User: The target is DNA repair protein RadC from Alphaproteobacteria.

Target sequence: MELSDVAPDRAWDLASPGSACALRDGSVLVELLRSFGSDATIWARKLAERFGSTAGVLAATPAALERVLGAGNPAIRHIFMVRHVMLHVLRAEAAKAPVLGTSEGLIDYLFADMAYLPVERLRVLFLNSKNRLLSDELVSDGSVNEAPFYPREIMRRALEVGATALILAHNHPSGDPQPSDADIRATRRVAEAGRALDIRLHDHVIVARSGWSSLRMLGLI

Starting minibinder: MSGDDRMTRILAKVLPALLRELFPPSDARDRIIEAFRRHFRENGSAGEPEALYAISRLAAAAASGRRTRSDFRAFLRFFRRNFPGLRLRFR

Computed backbone of the complex, before any changes:
Amino acid sequence: MELSDVAPDRAWDLASPGSACALRDGSVLVELLRSFGSDATIWARKLAERFGSTAGVLAATPAALERVLGAGNPAIRHIFMVRHVMLHVLRAEAAKAPVLGTSEGLIDYLFADMAYLPVERLRVLFLNSKNRLLSDELVSDGSVNEAPFYPREIMRRALEVGATALILAHNHPSGDPQPSDADIRATRRVAEAGRALDIRLHDHVIVARSGWSSLRMLGLI
Amino acid sequence: MSGDDRMTRILAKVLPALLRELFPPSDARDRIIEAFRRHFRENGSAGEPEALYAISRLAAAAASGRRTRSDFRAFLRFFRRNFPGLRLRFR
């Protein structure tokens, strides 16, 4: 139970006087924060100036939001609640069918999770023999080159969860989803380690603001 | 597909899934879902504010764990009050 997140008992029946409706005069961020009344306009403007888009705001770190709104601002918790619910729903939708690197559901989830992040985040999706998602694990959210793809650690986790296949995913803060040479080399090292253990690397998906790429579709693995 | 187009599609996917998670199947639920889908089709990214507001209210309700009596009727009143530009189509 989230007492610090308490909405009114009748969240659905919240009175929305004409001023609340006027706060919907086209600003996406004002609507996201509408329950904060007159503060919504002030805070939405600050967020828009700093992050440039609603997607950027939803992807922002707690520290980045605090720098804009101040520590303890209730909009920060609200933004993370909305983000968390959105990611929960998208992950559940992606997991309803066998997971493929180019499936629309997986791409939507990965895009929402990390396409707008200011640093690289690496995830590994561990799959069973029916390509059902066993676990979805964060490997790195740092900026180091090549180091995030430690084949030994990925294989250790795959064996621990009983995976027979995996998909790598990460983002490019630059907005360009094209793989670097380092991305290609790291991916091939993971694939080789997996072959020795009968764990297949199905794909490596890169997401960015401008789109996404699949190393398998590009013929690079 | 551009990042703007994908965000719009993500929102158009999240709202129906959240409504389905919170409310059992009914004609009224499905009409609200269709009204939002039509809104996105007609407006593209300009439909994002209404979707985000609806998502934020549904998320708060889901997080509270509260299911008051007449939850769906209250949501329908909320929907009509706060989204006057969206039309429900009845058959």
């Amino acid at each position: 139970m989230e007492l610090s997140d308490v909405a009114p008992d009748r969240a659905w029946d919240l009175a929305s006087p004409g001023s609340a409706c006027a706060l919907r005069d086209g600003s996406v961020l004002v609507e996201l924060l509408r329950s904060f009344g007159s503060d919504a306009t002030i805070w939405a403007r600050k967020l828009a100036e700093r992050f440039g888009s609603t997607a950027g705001v939803l992807a922002a770190t707690p520290a980045a939001l605090e720098r804009v709104l101040g520590a303890g601002n209730p909009a920060i918790r609200h933004i993370f609640m909305v983000r968390h619910v959105m990611l929960h729903v998208l992950r559940a939708e992606a997991a309803k069918a066998p997971v493929l690197g180019t499936s629309e559901g997986l791409i939507d989830y990965l895009f929402a999770d990390m396409a707008y992040l200011p640093v690289e985040r690496l995830r590994v999706l561990f799959l069973n023999s029916k390509n059902r998602l066993l676990s979805d694990e964060l490997v790195s959210d740092g900026s180091v080159n090549e180091a995030p793809f430690y084949p030994r650690e990925i294989m250790r986790r795959a064996l621990e969860v009983g995976a027979t296949a995996l998909i790598l995913a990460h983002n490019h803060p630059s907005g360009d989803p094209q793989p670097s040479d380092a991305d290609i080399r790291a991916t091939r090292r993971v694939a080789e380690a997996g072959r020795a253990l009968d764990i297949r690397l199905h794909d490596h998906v890169i997401v960015a603001r401008s789109g996404w790429s699949s190393l398998r579709m590009l013929g690079l693995i | 597909m551009s990042g703007d187009d994908r965000m719009t599609r993500i929102l158009a996917k999240v709202l129906p899934a959240l409504l389905r998670e919170l409310f059992p199947p009914s004609d009224a639920r499905d009409r609200i879902i269709e009204a939002f889908r039509r809104h996105f089709r007609e407006n593209g990214s300009a439909g994002e504010p209404e979707a985000l507001y609806a998502i934020s209210r549904l998320a708060a309700a889901a997080a509270s764990g509260r299911r008051t009596r007449s939850d769906f009727r209250a949501f329908l009143r909320f929907f009509r009050r706060n989204f006057p530009g969206l039309r429900l189509r009845f058959r």

Reply: All structures and outcomes here are computed predictions, and real binding may differ.

User: The first trial is p.Arg81Pro. Binder Arg81 grazes target Leu14. Is the variant predicted to bind more strongly?

Reply: No, it appears comparable. The pose shifts and proline makes no steady contact, so the arginine probably adds little. The starting design remains the parent.

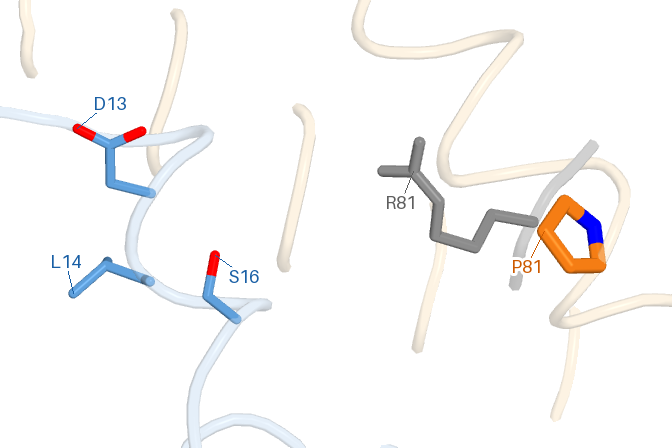
p.Arg81Pro near target Asp13, Leu14 and Ser16, with the old side chain gray, the new orange and target residues blue. Throughout, dashed lines are the polar contacts of just the one model drawn; some don't hold up in repeat predictions, and the text doesn't count them.

User: Binder Ala63, in helix 3, just reaches target Met81. Could p.Ala63Leu boost binding?

Reply: No, predicted binding stays level. Leu63 and binder Ala60 both settle against Met81, but that is not enough to replace the parent.

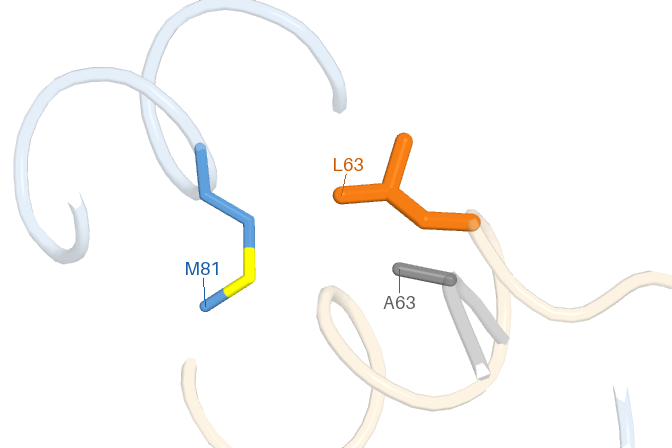
p.Ala63Leu beside target Met81.

User: Binder Phe83, in a loop, has no steady target contact. Tell me whether p.Phe83Leu gains or loses affinity.

Reply: Neither; predicted affinity is unchanged, so the parent stays. Leucine also makes no lasting contact, and binder Ile10 loses target Phe111 without evident cost.

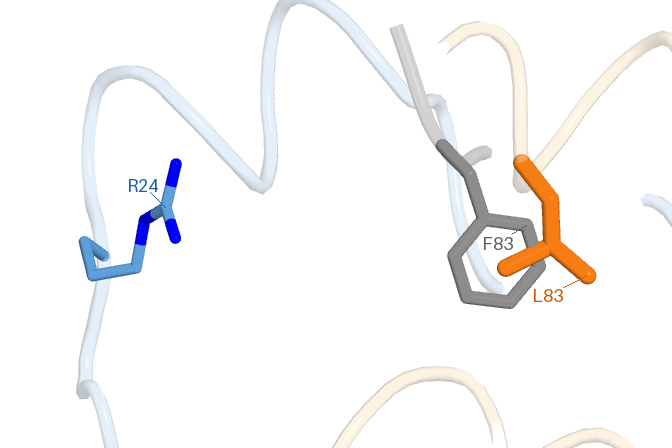
p.Phe83Leu near target Arg24.

User: Back at binder Ala63, which skims target Met81, is p.Ala63Val predicted to bind more strongly?

Reply: Yes, it appears to, and it becomes the parent. Val63 and binder Ala60 rest against Met81, plausibly burying more nonpolar surface. Leucine makes those contacts too, so they don't explain the difference.

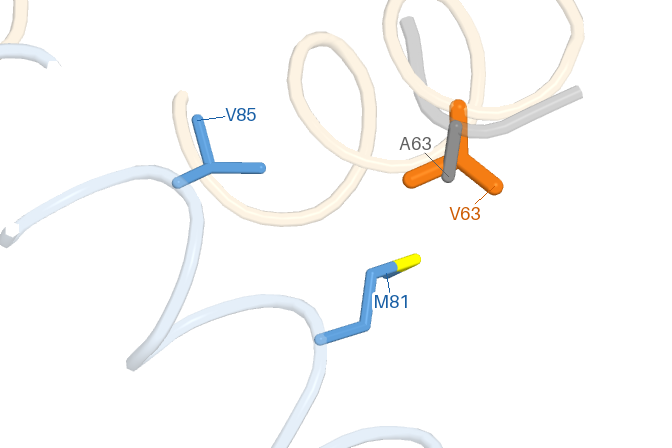
p.Ala63Val near target Met81 and Val85, with the old binder laid onto the new pose.

User: Binder Tyr53 lies against target Glu31 and Arg34. Could p.Tyr53Arg boost binding?

Reply: Yes, a boost is predicted, and the mutation carries forward. Arg53 keeps both contacts and forms a salt bridge with Glu31. The pose shifts: binder Ser56 gains hydrogen bonds to target His78 and the Leu32 backbone, while binder Asn82 loses its bond to Arg34. The gains probably outweigh that loss and the repulsion from Arg34.

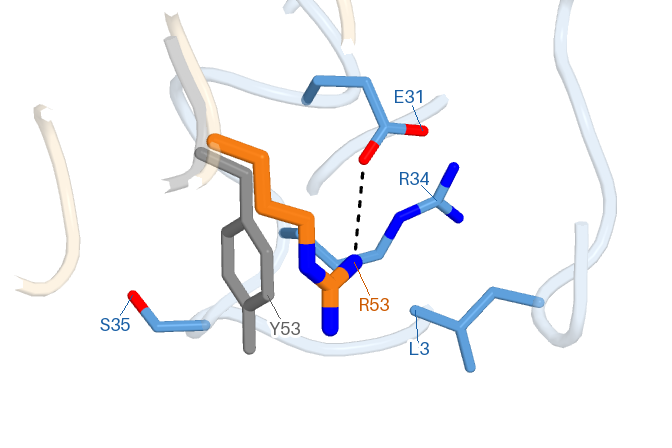
p.Tyr53Arg near target Glu31, Arg34 and Ser35.

User: Binder Ile55 lightly touches target Val82 and Met86. Does p.Ile55His gain or lose affinity?

Reply: It is predicted to lose a great deal and is dropped. No reliable pose emerges, so its contacts are unknown, but a polar ring may suit this greasy patch poorly.

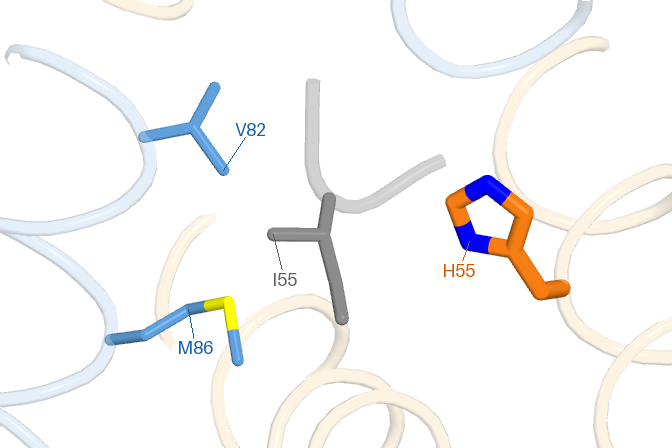
p.Ile55His near target Val82 and Met86, laid onto the parent's pose.

User: Binder Val63 sits against target Met81. Is p.Val63Met predicted to bind more strongly?

Reply: No, it appears comparable, so valine stays. Methionine keeps the same contact, and its extra length seems to add nothing.

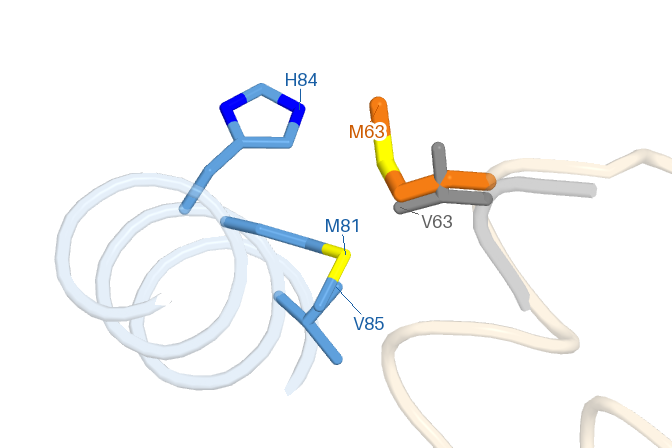
p.Val63Met near target Met81, His84 and Val85.

User: Returning to binder Ile55, at the edge of target Val82 and Met86, could p.Ile55Ser boost binding?

Reply: No, predicted binding falls sharply, and isoleucine stays. Again the placement is uncertain. With both a small and a large polar residue faring badly, this position probably needs hydrophobic bulk, for the interface or the binder's own fold.

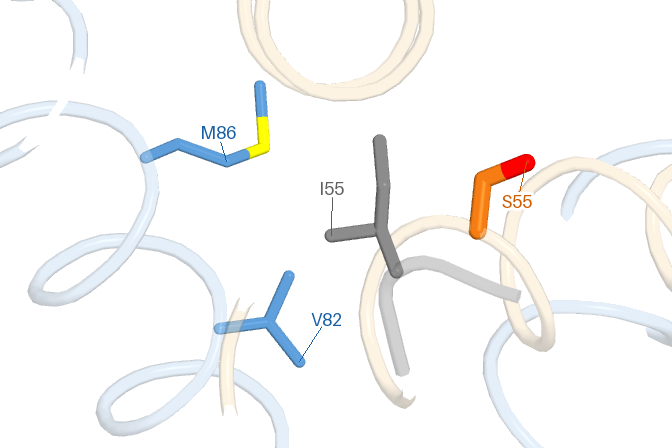
p.Ile55Ser near target Val82 and Met86, laid onto the parent's pose.

User: Binder Leu11, in helix 1, rests on target Met86. Tell me whether p.Leu11Ala gains or loses affinity.

Reply: It loses heavily in the prediction and is discarded. Alanine makes no steady contact, and binder Leu52 comes off target Leu32. Shortening the side chain may leave a cavity that loosens nearby packing.

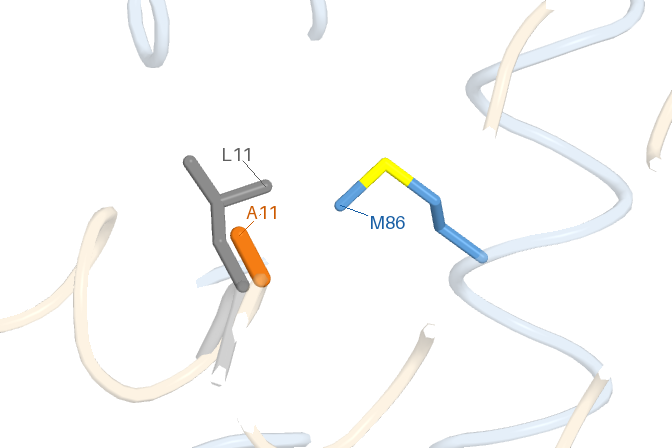
p.Leu11Ala beside target Met86.

User: Binder Arg6 forms salt bridges with target Glu104 and Asp108 and leans on Phe111. Is p.Arg6His predicted to bind more strongly?

Reply: No, it appears comparable, and the parent stands. Histidine hydrogen-bonds to Asp108 and retains Phe111, while binder Lys13 picks up a salt bridge to Glu104, which may compensate.

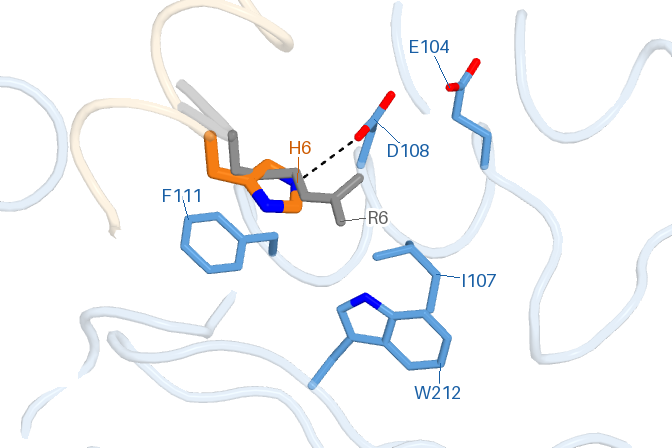
p.Arg6His near target Glu104, Asp108 and Phe111.

User: Binder Ala17 lies against target Glu93. Could p.Ala17Phe boost binding?

Reply: No, a large drop is expected, so alanine stays. The ring meets target Val89 and the pose shifts. Binder Leu18 loses Val89, binder Glu21 loses target His88, and binder Pro49 loses target Val28. Despite new contacts with target Met86, the bulk probably pushes the binder out of its fit.

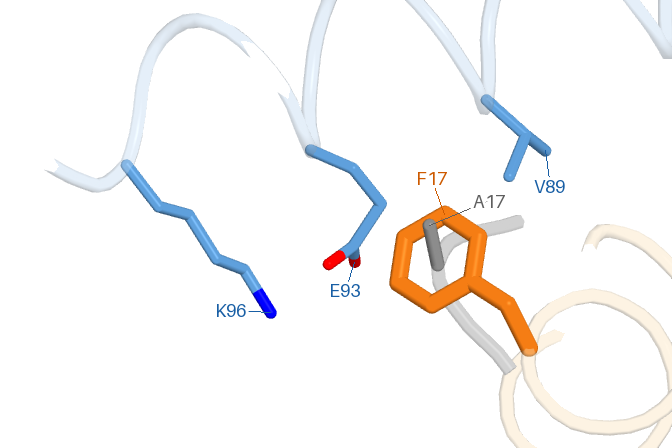
p.Ala17Phe near target Val89, Glu93 and Lys96.

User: Binder Val14 nestles against target Met86, Val89 and Leu90. Does p.Val14Tyr gain or lose affinity?

Reply: Its predicted affinity is far lower, and it is set aside. There is no dependable pose to inspect, but tyrosine may be too large, and its hydroxyl too polar, for this hydrophobic site.

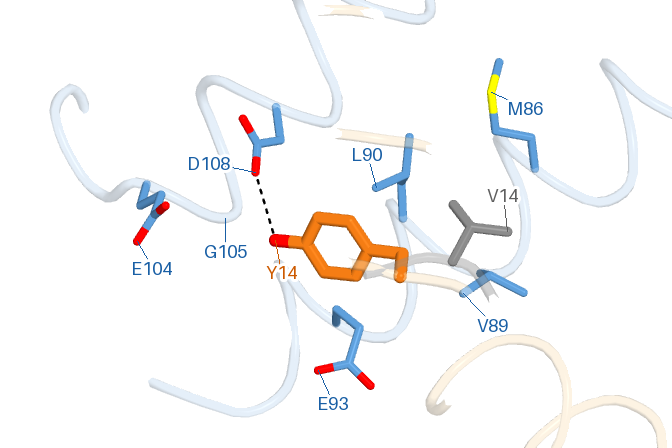
p.Val14Tyr near target Met86, Val89 and Leu90.

User: Next is p.Gly3Ala + p.Leu52Met + p.Ala61Val. In the parent, Gly3 makes a backbone hydrogen bond with target Arg209, Leu52 contacts target Leu32, and Ala61 has no steady partner. Is this variant predicted to bind more strongly?

Reply: Yes, it appears to, and all three carry forward. Ala3 only brushes target Phe111, Tyr116 and Arg209, Met52 spans target Val28 and Leu32, and Val61 stays off the target. Binder Ile55 now presses on target Met86 as binder Leu11 leaves it. Broader hydrophobic contact may help, but this trial cannot credit any single mutation.

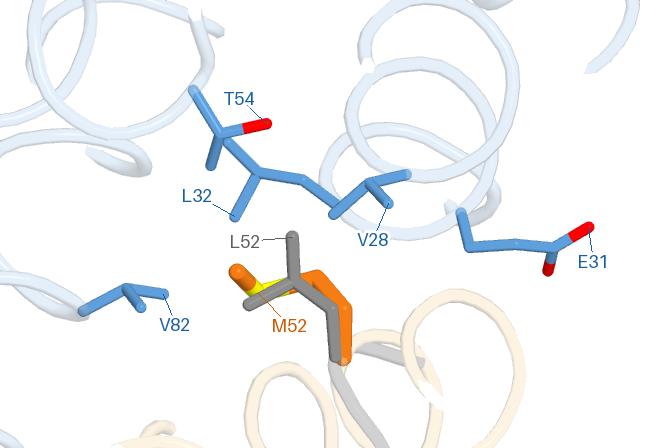
p.Leu52Met near target Val28, Glu31 and Leu32.

User: Binder Glu21 hydrogen-bonds to target His88. Could p.Glu21Leu boost binding?

Reply: No, modelled binding stays level, and glutamate stays. Leucine merely grazes target His88 and Val89, suggesting the hydrogen bond is dispensable.

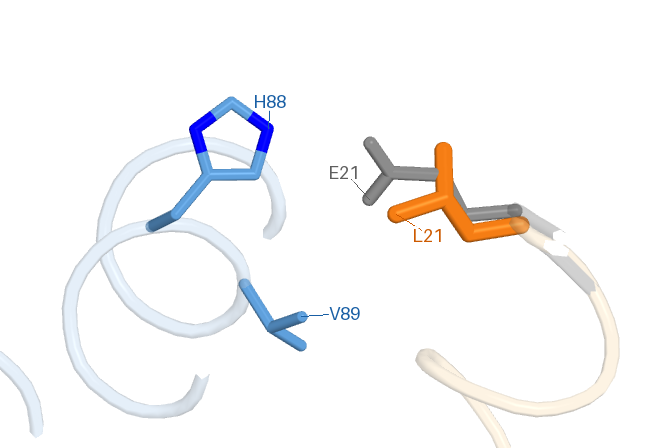
p.Glu21Leu near target His88 and Val89.

User: Binder Ala3 brushes target Phe111, Tyr116 and Arg209. Tell me whether the reversion p.Ala3Gly gains or loses affinity.

Reply: Neither; predicted affinity is unchanged, and Ala3 remains. Glycine makes the same faint contacts. The triple mutant's gain therefore probably comes from Met52, Val61 or both.

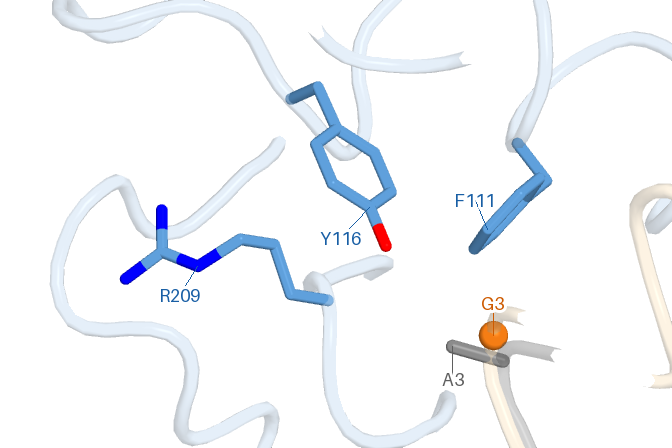
p.Ala3Gly near target Phe111, Tyr116 and Arg209.

User: Binder Glu48 has a glancing contact with target Val28. Is p.Glu48Gln predicted to bind more strongly?

Reply: No, it appears comparable, so the parent holds. Glutamine skims target Arg24 and Val28. Binder Ser45 gains a backbone hydrogen bond to Arg24, while binder Arg6 loses its salt bridge to target Glu104. Charge at position 48 seems unimportant.

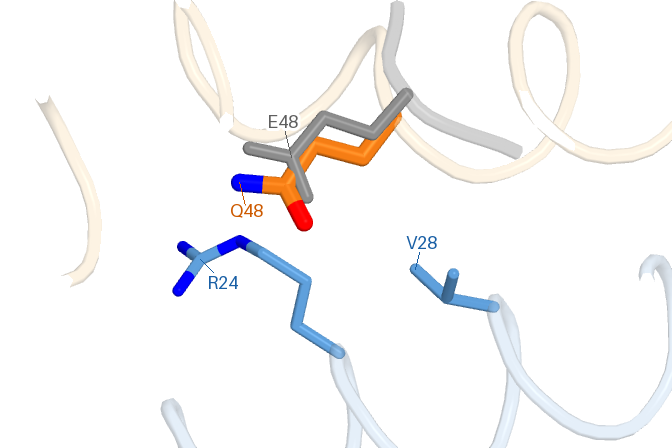
p.Glu48Gln near target Arg24 and Val28.

User: Which design is best overall, and what does this target want from a binder?

Reply: The best carries p.Gly3Ala + p.Leu52Met + p.Tyr53Arg + p.Ala61Val + p.Ala63Val. It is predicted to bind far more strongly than the starting design, with a confidently modelled interface.

Final sequence: MSADDRMTRILAKVLPALLRELFPPSDARDRIIEAFRRHFRENGSAGEPEAMRAISRLAAVAVSGRRTRSDFRAFLRFFRRNFPGLRLRFR

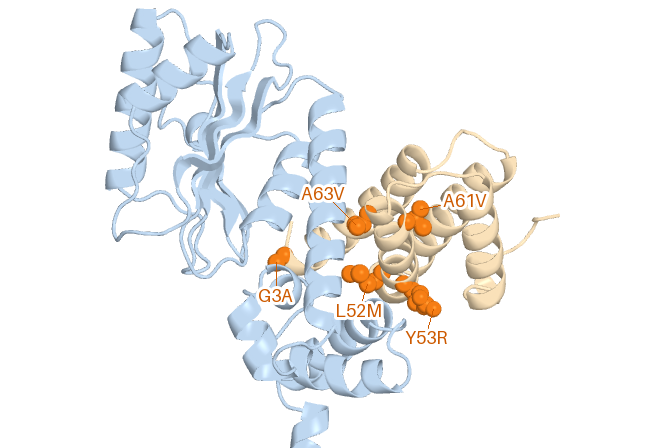
The final complex, with the target pale blue, the binder pale orange and side chains that differ from the start as orange spheres.

The predictions favor hydrophobic side chains on binder helices 1 and 3, covering the target's nonpolar stretch from Met81 to Leu90. That means a compact Val14 against target Met86 and Leu90, Ile55 against Met86, and valine or methionine at binder position 63 against Met81. Binder Met52 covers target Val28 and Leu32, though its benefit is not separated from that of Val61.

Around this core, they favor binder Arg53 paired with target Glu31, and binder Ser56 bonding to target His78 and the Leu32 backbone. Binder Arg6, Arg9 and Lys13 complement the target's acidic Glu104 and Asp108, although histidine also serves at position 6. Binder positions 3, 21, 48, 81 and 83 tolerate the changes tried.

The predictions argue against polar residues at binder position 55, bulky aromatics at 14 or 17, and trimming Leu11 to alanine.